Nanobody design against the Uup C-terminal domain

Target, an ABC transporter Uup C-terminal domain-containing protein from Bacilli: MNELQYENNLVLLGQLRDQLQRLEETDYMTAYYKGYSASGATLEEIKAELQMLEAQIHKLEEELDDFEW

Starting nanobody (VHH): QVQLVESGGGPVEAGGSLRLSCAASGRTRSIRVLAWFRQAPGKEREFLSVLYKFDPNASIADSVKGRFTMSRDPAKITVYLQMNGLKPEDTAVYYCAASKTVSYIRTRKASGYADWGQGTQVTVSS

In silico complex, binder last:
């Protein structure tokens, strides 16, 4: 992986993590209390999105992961 | 299995500084976050800070923001908690914790962590 590819993957990872944070902090709570999020998703749909997004994040992390912490 | 070992605790006078270290070993590839918590006698573990593997910036709890900072060693799996302006109420056992979750909510709660160090005692005298 070259430096440009690495940087692009970090940007994408940041975007996915921002989406994860919004789902957890905003959409989940709205769907829990109102029955649906601002986008119309039910709590069950939000939970499914969280699982899918976490899997996408972990897959991207594996591509970035060589031994660094 | 991940092993976490804290060090750097001890007695310190109010207004002083300490730097705690947490060294991780074992099956560390799956670790996504490393966090600091503390536990004062009779209290629950309190979240202090968390660092995500792929983010150079740590998140710090509001209660210690401006006094505590978290950082990592670029060459090894070690994170630090720099504590400045220490007060008697900072007296506690300080714990390092590791998790493979990327959840923002769960990483700020002790229940989100499966691996813990033994803790290091910090005692701040007036």
């Amino acid at each position: 992986m070259n430096e440009l590819q690495y940087e692009n993957n970090l940007v994408l990872l940041g975007q996915l993590r921002d989406q994860l944070q919004r789902l957890e902090e905003t959409d989940y709570m709205t769907a829990y209390y109102k029955g649906y999020s601002a986008s119309g998703a039910t709590l069950e749909e939000i939970k499914a999105e969280l699982q899918m997004l976490e899997a996408q994040i972990h897959k991207l992390e594996e591509e970035l992961d060589d031994f660094e912490w | 299995q991940v092993q976490l070992v804290e060090s750097g605790g001890g007695p310190v006078e109010a207004g002083g500084s300490l730097r705690l270290s947490c060294a991780a070993s074992g099956r560390t590839r799956s670790i996504r976050v490393l966090a600091w918590f503390r536990q004062a006698p009779g209290k629950e573990r309190e979240f202090l800070s968390v660092l995500y593997k792929f983010d150079p910036n740590a998140s710090i709890a509001d209660s210690v923001k401006g006094r505590f900072t978290m950082s990592r060693d670029p060459a090894k799996i070690t994170v630090y908690l720099q504590m400045n302006g220490l007060k008697p109420e900072d007296t506690a056992v300080y714990y390092c914790a590791a998790s493979k979750t990327v959840s923002y909510i769960r990483t700020r709660k002790a229940s989100g962590y499966a691996d813990w160090g033994q803790g290091t005692q910090v005692t701040v005298s007036s």

Numbering is sequential along each chain rather than by an antibody scheme, and residues belong to the nanobody unless marked as the target's. All structures and effects on binding come from prediction, not from laboratory tests.

The target site spans the helical stretches from Leu10 to Glu25 and from Glu54 to Leu64, plus an acidic tail from Asp65 to the terminal Trp69. Initially, CDR1 meets the target's Glu61 and tail, CDR2 reaches from the helices to the tail, and CDR3 lies around target Leu20 and Glu24. Each design mutates the incumbent, the best sequence so far, and is compared with it.

Design 1. p.Ser103Gly removes a CDR3 hydroxyl that hydrogen-bonds to target Glu24. This mutation is expected to weaken the complex greatly, and the starting sequence stays. No reliable binding pose emerges. Glycine has no side chain to offer the carboxylate and may also loosen the loop.

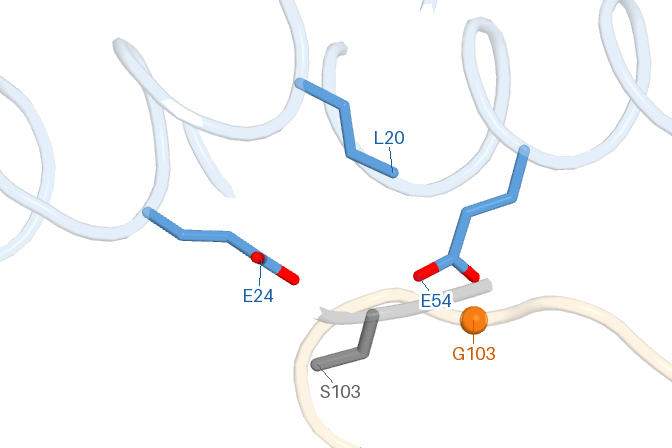
p.Ser103Gly beside target Leu20, Glu24 and Glu54, with the old side chain gray, the new one orange and target residues blue. These views use one predicted model apiece and draw its polar contacts as dashes; the text follows the consensus of the predictions, so the two can differ.

Design 2. p.Lys109Leu replaces a CDR3 lysine that has no lasting contact with the target. The predicted affinity far exceeds the incumbent's, and the mutation is carried forward. Leu109 makes no lasting contact either. Elsewhere, the Lys53 backbone hydrogen-bonds to target Arg17, Arg72 bonds to the backbone of target Trp69, and Tyr104 packs against target Leu20, while Tyr52 loses its hold on target Leu13, Arg17 and Glu61. The effect looks indirect, perhaps through the conformation of CDR3.

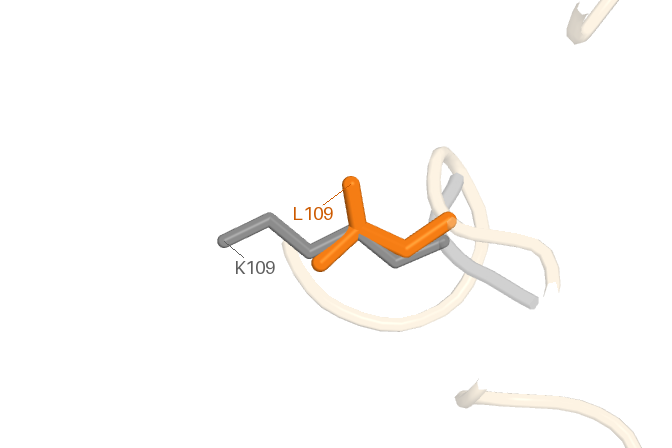
p.Lys109Leu, with no target residue near enough to draw.

Design 3. p.Leu34Pro/p.Tyr52Lys alters a CDR1 leucine resting on target Trp69 and a CDR2 tyrosine that grazes target Arg17 and Trp69. Relative to the incumbent, it is predicted to bind far worse. The nanobody finds no dependable placement. Proline could distort the backbone, and lysine could repel target Arg17, but their effects cannot be separated.

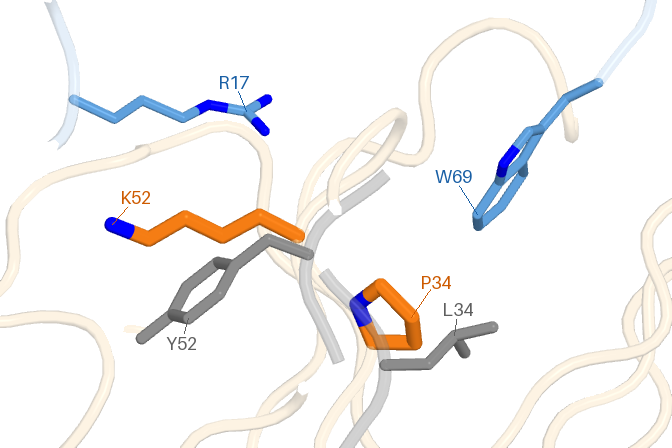
p.Leu34Pro/p.Tyr52Lys with target Arg17 and Trp69.

Design 4. p.Lys53Leu changes a CDR2 lysine that forms a salt bridge with target Asp65, packs against target Trp69 and bonds through its backbone to target Arg17. The thing to know is that the modelled interaction becomes much weaker. Leu53 keeps only the backbone bond. Phe54 gains contact with target Asp65, but Ile31 and Leu34 let go of target Trp69. Lysine's combination of a positive tip and a long aliphatic stem probably helps hold the tail in place.

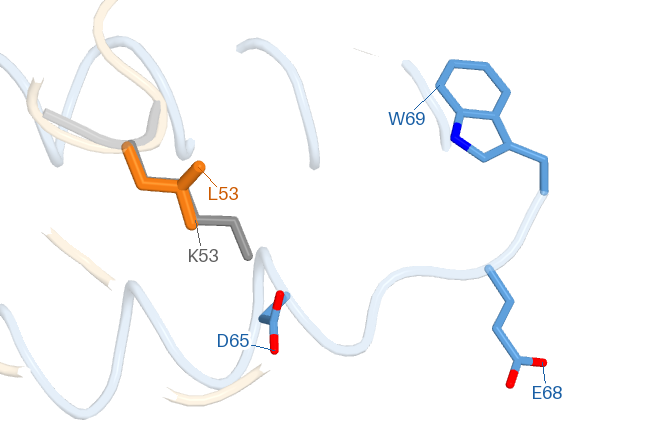
p.Lys53Leu with target Asp65, Glu68 and Trp69.

Design 5. p.Leu51Val/p.Tyr52Val/p.Arg106Gly shortens side chains at the fringe of the interface. Leu51 brushes target Trp69, Tyr52 brushes target Arg17 and Trp69, and Arg106 in CDR3 lightly touches target Glu24 and Glu54. The combination is expected to weaken the complex severely. Its pose is uncertain. These residues may support the loops or supply useful positive charge despite their light contacts.

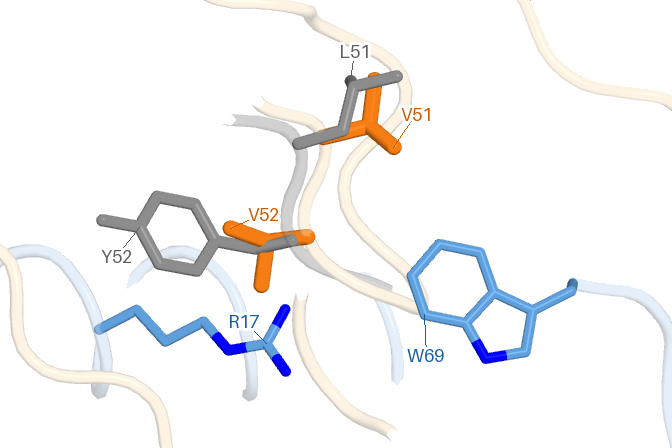
p.Leu51Val/p.Tyr52Val with target Arg17 and Trp69.

Design 6. p.Val33Ser puts a hydroxyl at a CDR1 position that only skims target Trp69. The computed affinity trails the incumbent's by a wide margin. Ser33 skims the same residue. Tyr52 regains target Arg17 and Arg106 pairs with target Glu54, but the hydrogen bonds from Lys53 to target Arg17 and from Arg72 to target Trp69 disappear. The local contacts do not explain the loss, though the position may prefer a nonpolar side chain.

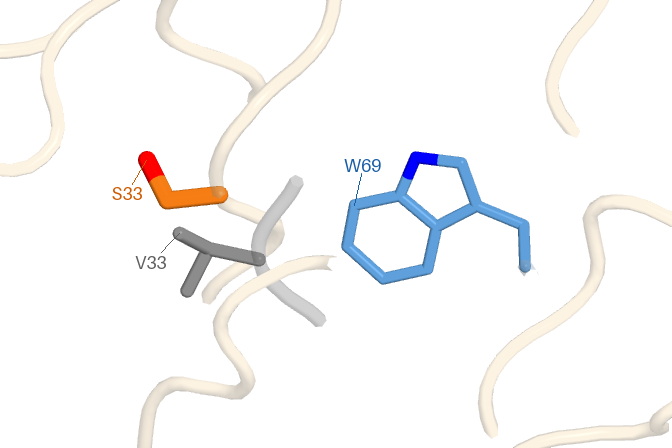
p.Val33Ser with target Trp69.

Design 7. p.Val33Ala/p.Leu34Met/p.Tyr104Phe changes Val33 and Leu34, both at target Trp69, along with CDR3's Tyr104, which lies against target Arg17, Leu20, Gln21 and Glu25 and bonds through its backbone to target Glu24. Relative to the incumbent, it is predicted to bind better, and all its mutations are kept. Ala33 and Met34 retain their predecessors' contacts, and Phe104 gives up only target Glu25. Tyr52 now packs against target Arg17, Asp55 forms a salt bridge with it, and Val79 reaches target Trp69. The bonds from Lys53 to target Arg17 and Arg72 to target Trp69 lapse, as does Phe54's contact with target Leu10. Nonpolar packing may fit better, but no single mutation can be credited.

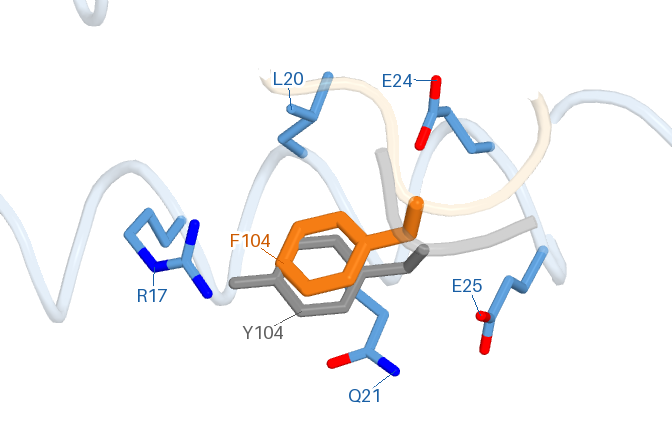
p.Tyr104Phe with target Arg17, Leu20, Gln21, Glu24 and Glu25.

Design 8. p.Thr28Val swaps a methyl for the CDR1 hydroxyl that hydrogen-bonds to target Glu68. The main point is that the predicted interaction stays about the same, so the incumbent remains. Val28 has no persistent target contact. The lost bond probably contributes little, as is common where water competes for polar groups.

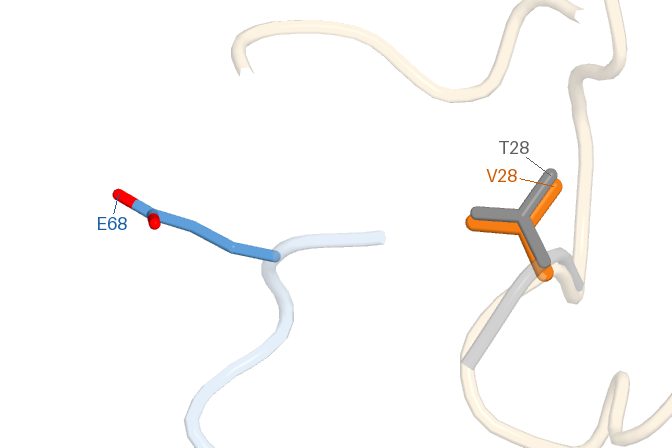
p.Thr28Val with target Glu68.

Design 9. p.Arg32Gln/p.Asp55Tyr replaces CDR1's Arg32, which forms salt bridges with target Glu61 and Asp65, and CDR2's Asp55, which pairs with target Arg17. The complex is expected to be much weaker. Gln32 touches target His58 and hydrogen-bonds to target Glu61. Tyr55 packs against target Arg17 and Asp18 and bonds to target Asp18 and Gln21, while Val102 shifts from target His58 toward Arg17 and Leu20. These neutral contacts apparently cannot replace the charge pairs.

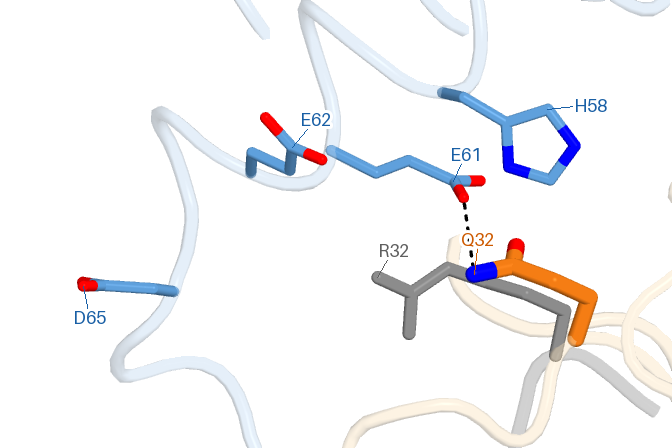
p.Arg32Gln with target His58, Glu61, Glu62 and Asp65.

Design 10. p.Ser103Leu/p.Phe104Tyr changes the serine bonded to target Glu24 and the ring lying over target Arg17, Leu20 and Gln21. Predicted affinity falls far below the incumbent's. No convincing pose is found. Earlier incumbents docked with Tyr104, so suspicion falls mainly on Leu103, which adds bulk and, like glycine, lacks the hydroxyl.

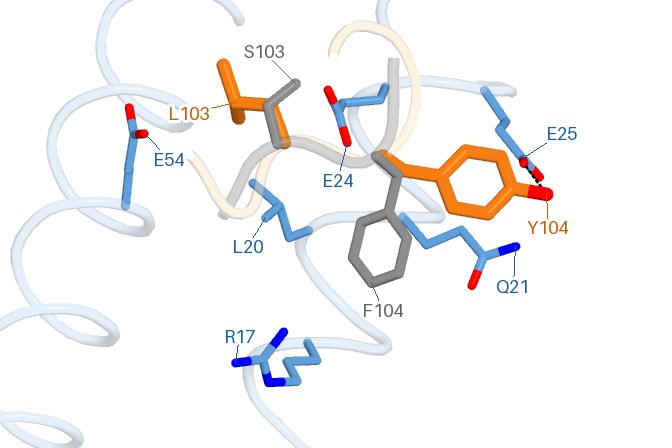
p.Ser103Leu/p.Phe104Tyr with target Arg17, Leu20, Gln21, Glu24, Glu25 and Glu54.

Design 11. p.Lys53Leu/p.Phe54Lys moves a positive charge along CDR2. Lys53 engages target Asp65, Trp69 and the Phe67 backbone, while Phe54 packs against target Leu13, Glu61 and Leu64. Compared with the incumbent, it is expected to bind far worse. The placement becomes unreliable. Leu53 was already unfavorable alone, and Lys54 would plausibly put a charge among the target's leucines.

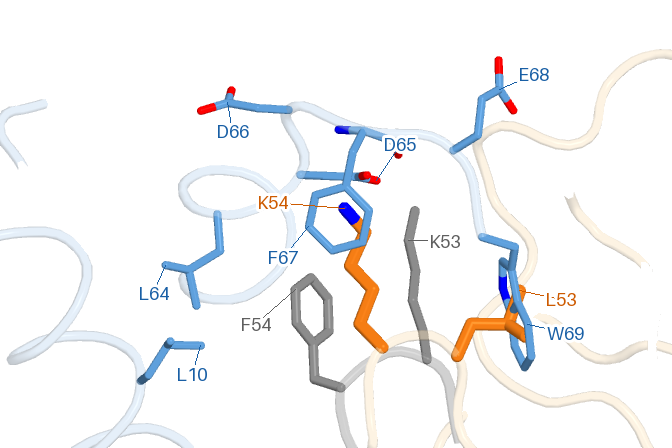
p.Lys53Leu/p.Phe54Lys laid onto the earlier pose, with target Leu10 and Leu64 through Trp69.

Design 12. p.Tyr52Arg/p.Phe104Tyr changes aromatic residues that both rest on target Arg17. The thing to know is that the predicted interaction weakens sharply. Arg52 only grazes target Arg17 and Trp69, and Tyr104 leaves target Arg17 while keeping its other contacts. Asp55 loses its salt bridge and Val79 loses target Trp69, although Lys53 regains target Arg17 and Phe54 regains target Leu10. Repulsion between the arginines is a plausible cause, but Tyr104 may contribute.

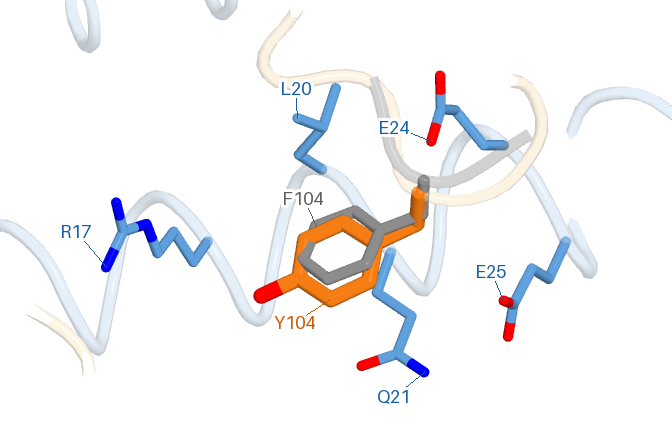
p.Phe104Tyr with target Arg17, Leu20, Gln21, Glu24 and Glu25.

Design 13. p.Arg32Asn/p.Ile105Ala shortens the arginine paired with target Glu61 and Asp65 and a CDR3 isoleucine packed against target Glu24 and Glu25. This is expected to weaken the complex substantially. Asn32 touches and hydrogen-bonds to target Glu61 but forms no salt bridge, and Ala105 keeps only the backbone bond to target Glu24. Lost charge and lost packing probably both count.

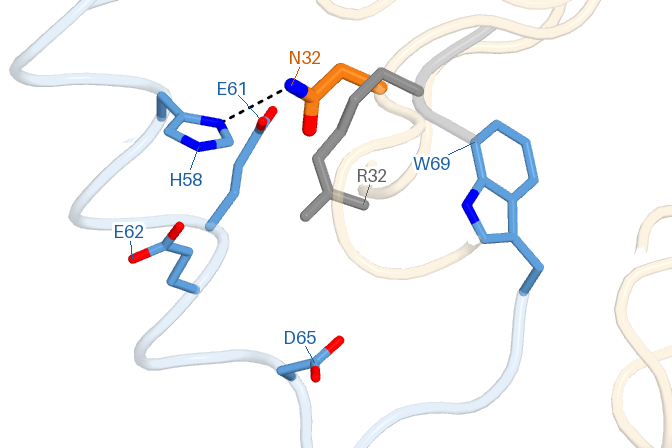
p.Arg32Asn with target His58, Glu61, Glu62, Asp65 and Trp69.

Design 14. p.Arg32Phe/p.Asp55Ser again changes the partners of target Glu61 and Asp65 and of target Arg17. The modelled affinity lags far behind the incumbent's. There is no trustworthy pose. As in design 9, removing both charges seems costly, and phenylalanine is a poor chemical match for carboxylates.

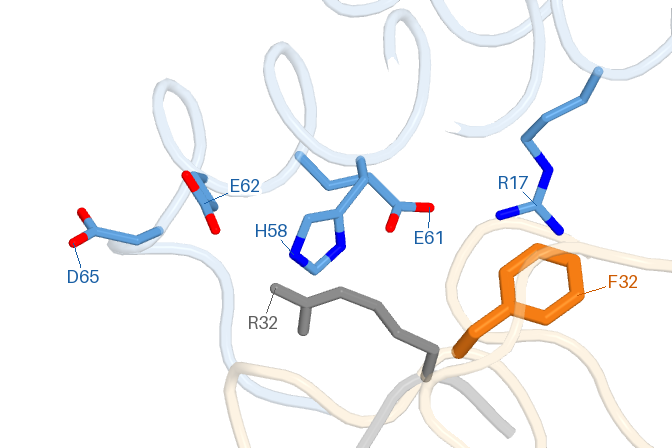
p.Arg32Phe with target Arg17, His58, Glu61, Glu62 and Asp65.

Design 15. p.Tyr52Trp/p.Phe104Ile/p.Ile105Ala alters Tyr52 on target Arg17, Phe104 on target Arg17, Leu20 and Gln21, and Ile105 on target Glu24 and Glu25. Relative to the incumbent, it is predicted to bind worse. Trp52 and Ile104 keep the same partners, while Ala105 retains target Glu24 but loses Glu25. The fit may simply be less snug. Design 13 also carries Ala105 and falls further, hinting that replacing Arg32 drives much of that loss.

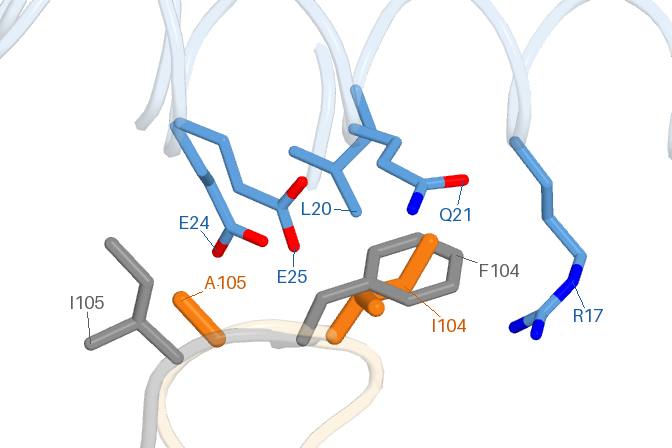
p.Phe104Ile/p.Ile105Ala with target Arg17, Leu20, Gln21, Glu24 and Glu25.

Design 16. p.Arg29Gln/p.Ile31Ala changes CDR1 beside the tail, where Arg29 bonds to the backbone of target Asp65, and Ile31 packs against target Trp69 and bonds to it through its own backbone. The main point is that the predicted interaction strengthens, and this becomes the incumbent. Gln29 touches and hydrogen-bonds to target Asp65 and also bonds to the target Phe67 backbone. Ala31 keeps the isoleucine's contacts. Lys53 gains packing on target Phe67, while framework Ile77 and Val79 leave target Trp69. The smaller side chains may together let the tail settle more closely against the loops.

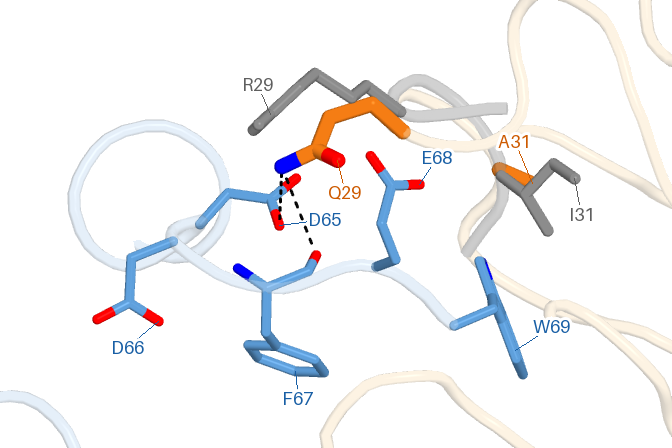
p.Arg29Gln/p.Ile31Ala with target Asp65 through Trp69.

Design 17. p.Val102Asn/p.Ser103Asn replaces a CDR3 valine packed against target Glu54, Ile57 and His58 and the serine bonded to target Glu24. The complex is expected to weaken greatly. Asn102 turns to hydrogen-bond with target Arg17 and Glu61, and Asn103 has no stable partner. Thr28 loses target Glu68 and Gln29 loses target Asp65, although Lys53 picks up target Glu68 and Ile77 returns to target Trp69. The new bonds probably fail to repay the lost nonpolar packing and serine bond.

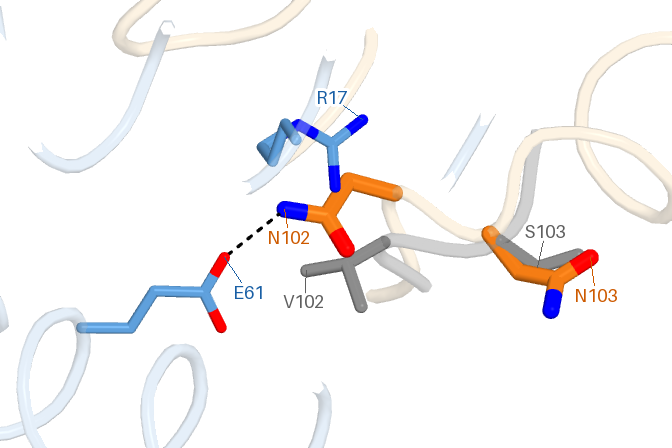
p.Val102Asn/p.Ser103Asn with target Arg17 and Glu61, the old binder laid onto the new pose.

Design 18. p.Lys53Pro/p.Ile105Asp replaces the lysine engaging target Asp65, Phe67 and Trp69 and the isoleucine held against target Glu24. Its predicted affinity is far below the incumbent's. The nanobody adopts a different pose, in which neither new residue maintains target contact. Proline removes the charge and constrains CDR2, and aspartate would probably be repelled by target Glu24 and Glu25.

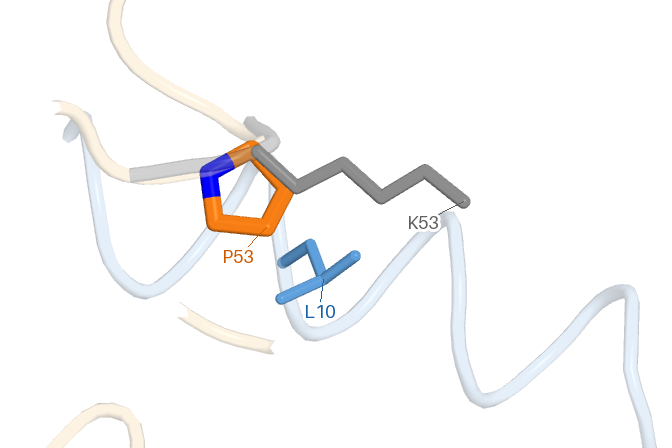
p.Lys53Pro with target Leu10, the old binder laid onto the new pose.

The best overall is design 16, carrying p.Arg29Gln/p.Ile31Ala/p.Val33Ala/p.Leu34Met/p.Tyr104Phe/p.Lys109Leu. It has a confidently modelled interface and is predicted to bind far better than the starting nanobody.

Final sequence: QVQLVESGGGPVEAGGSLRLSCAASGRTQSARAMAWFRQAPGKEREFLSVLYKFDPNASIADSVKGRFTMSRDPAKITVYLQMNGLKPEDTAVYYCAASKTVSFIRTRLASGYADWGQGTQVTVSS

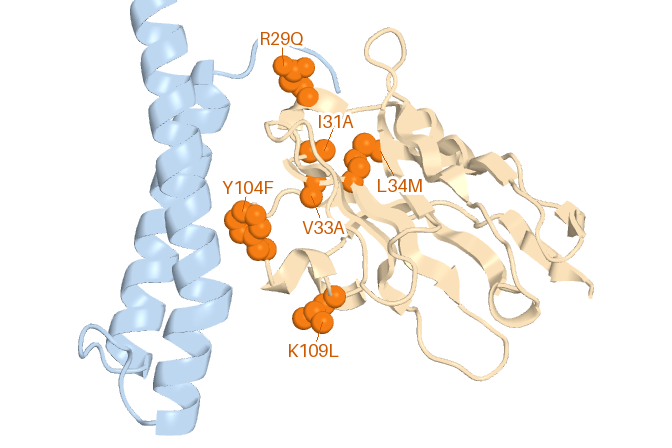
The whole final complex, with the target pale blue, the binder pale orange and side chains that differ from the start as orange spheres.

The predictions favor matching the target's charges: long positive side chains at 32 and 53 for target Glu61 and Asp65, and aspartate at 55 for target Arg17. They favor a small hydrogen-bonding serine at 103 for target Glu24. Around these, the preferred packing has Tyr52 on target Arg17, Phe54 on target Leu10, Leu13, Leu64 and Phe67, Val102 on target Ile57, Phe104 on target Leu20, and Ile105 on target Glu24. The tail suits Gln29, Ala31 and Met34, while the Thr28 hydrogen bond appears dispensable. Leu109 helps without a lasting contact of its own.

The strongest single-mutation warnings are against removing the Lys53 charge, removing the Ser103 hydroxyl and placing serine at 33. Combined mutations also argue against neutralizing Arg32 and Asp55, putting positive charge at 52 or 54 or negative charge at 105, and introducing proline at 34 or 53.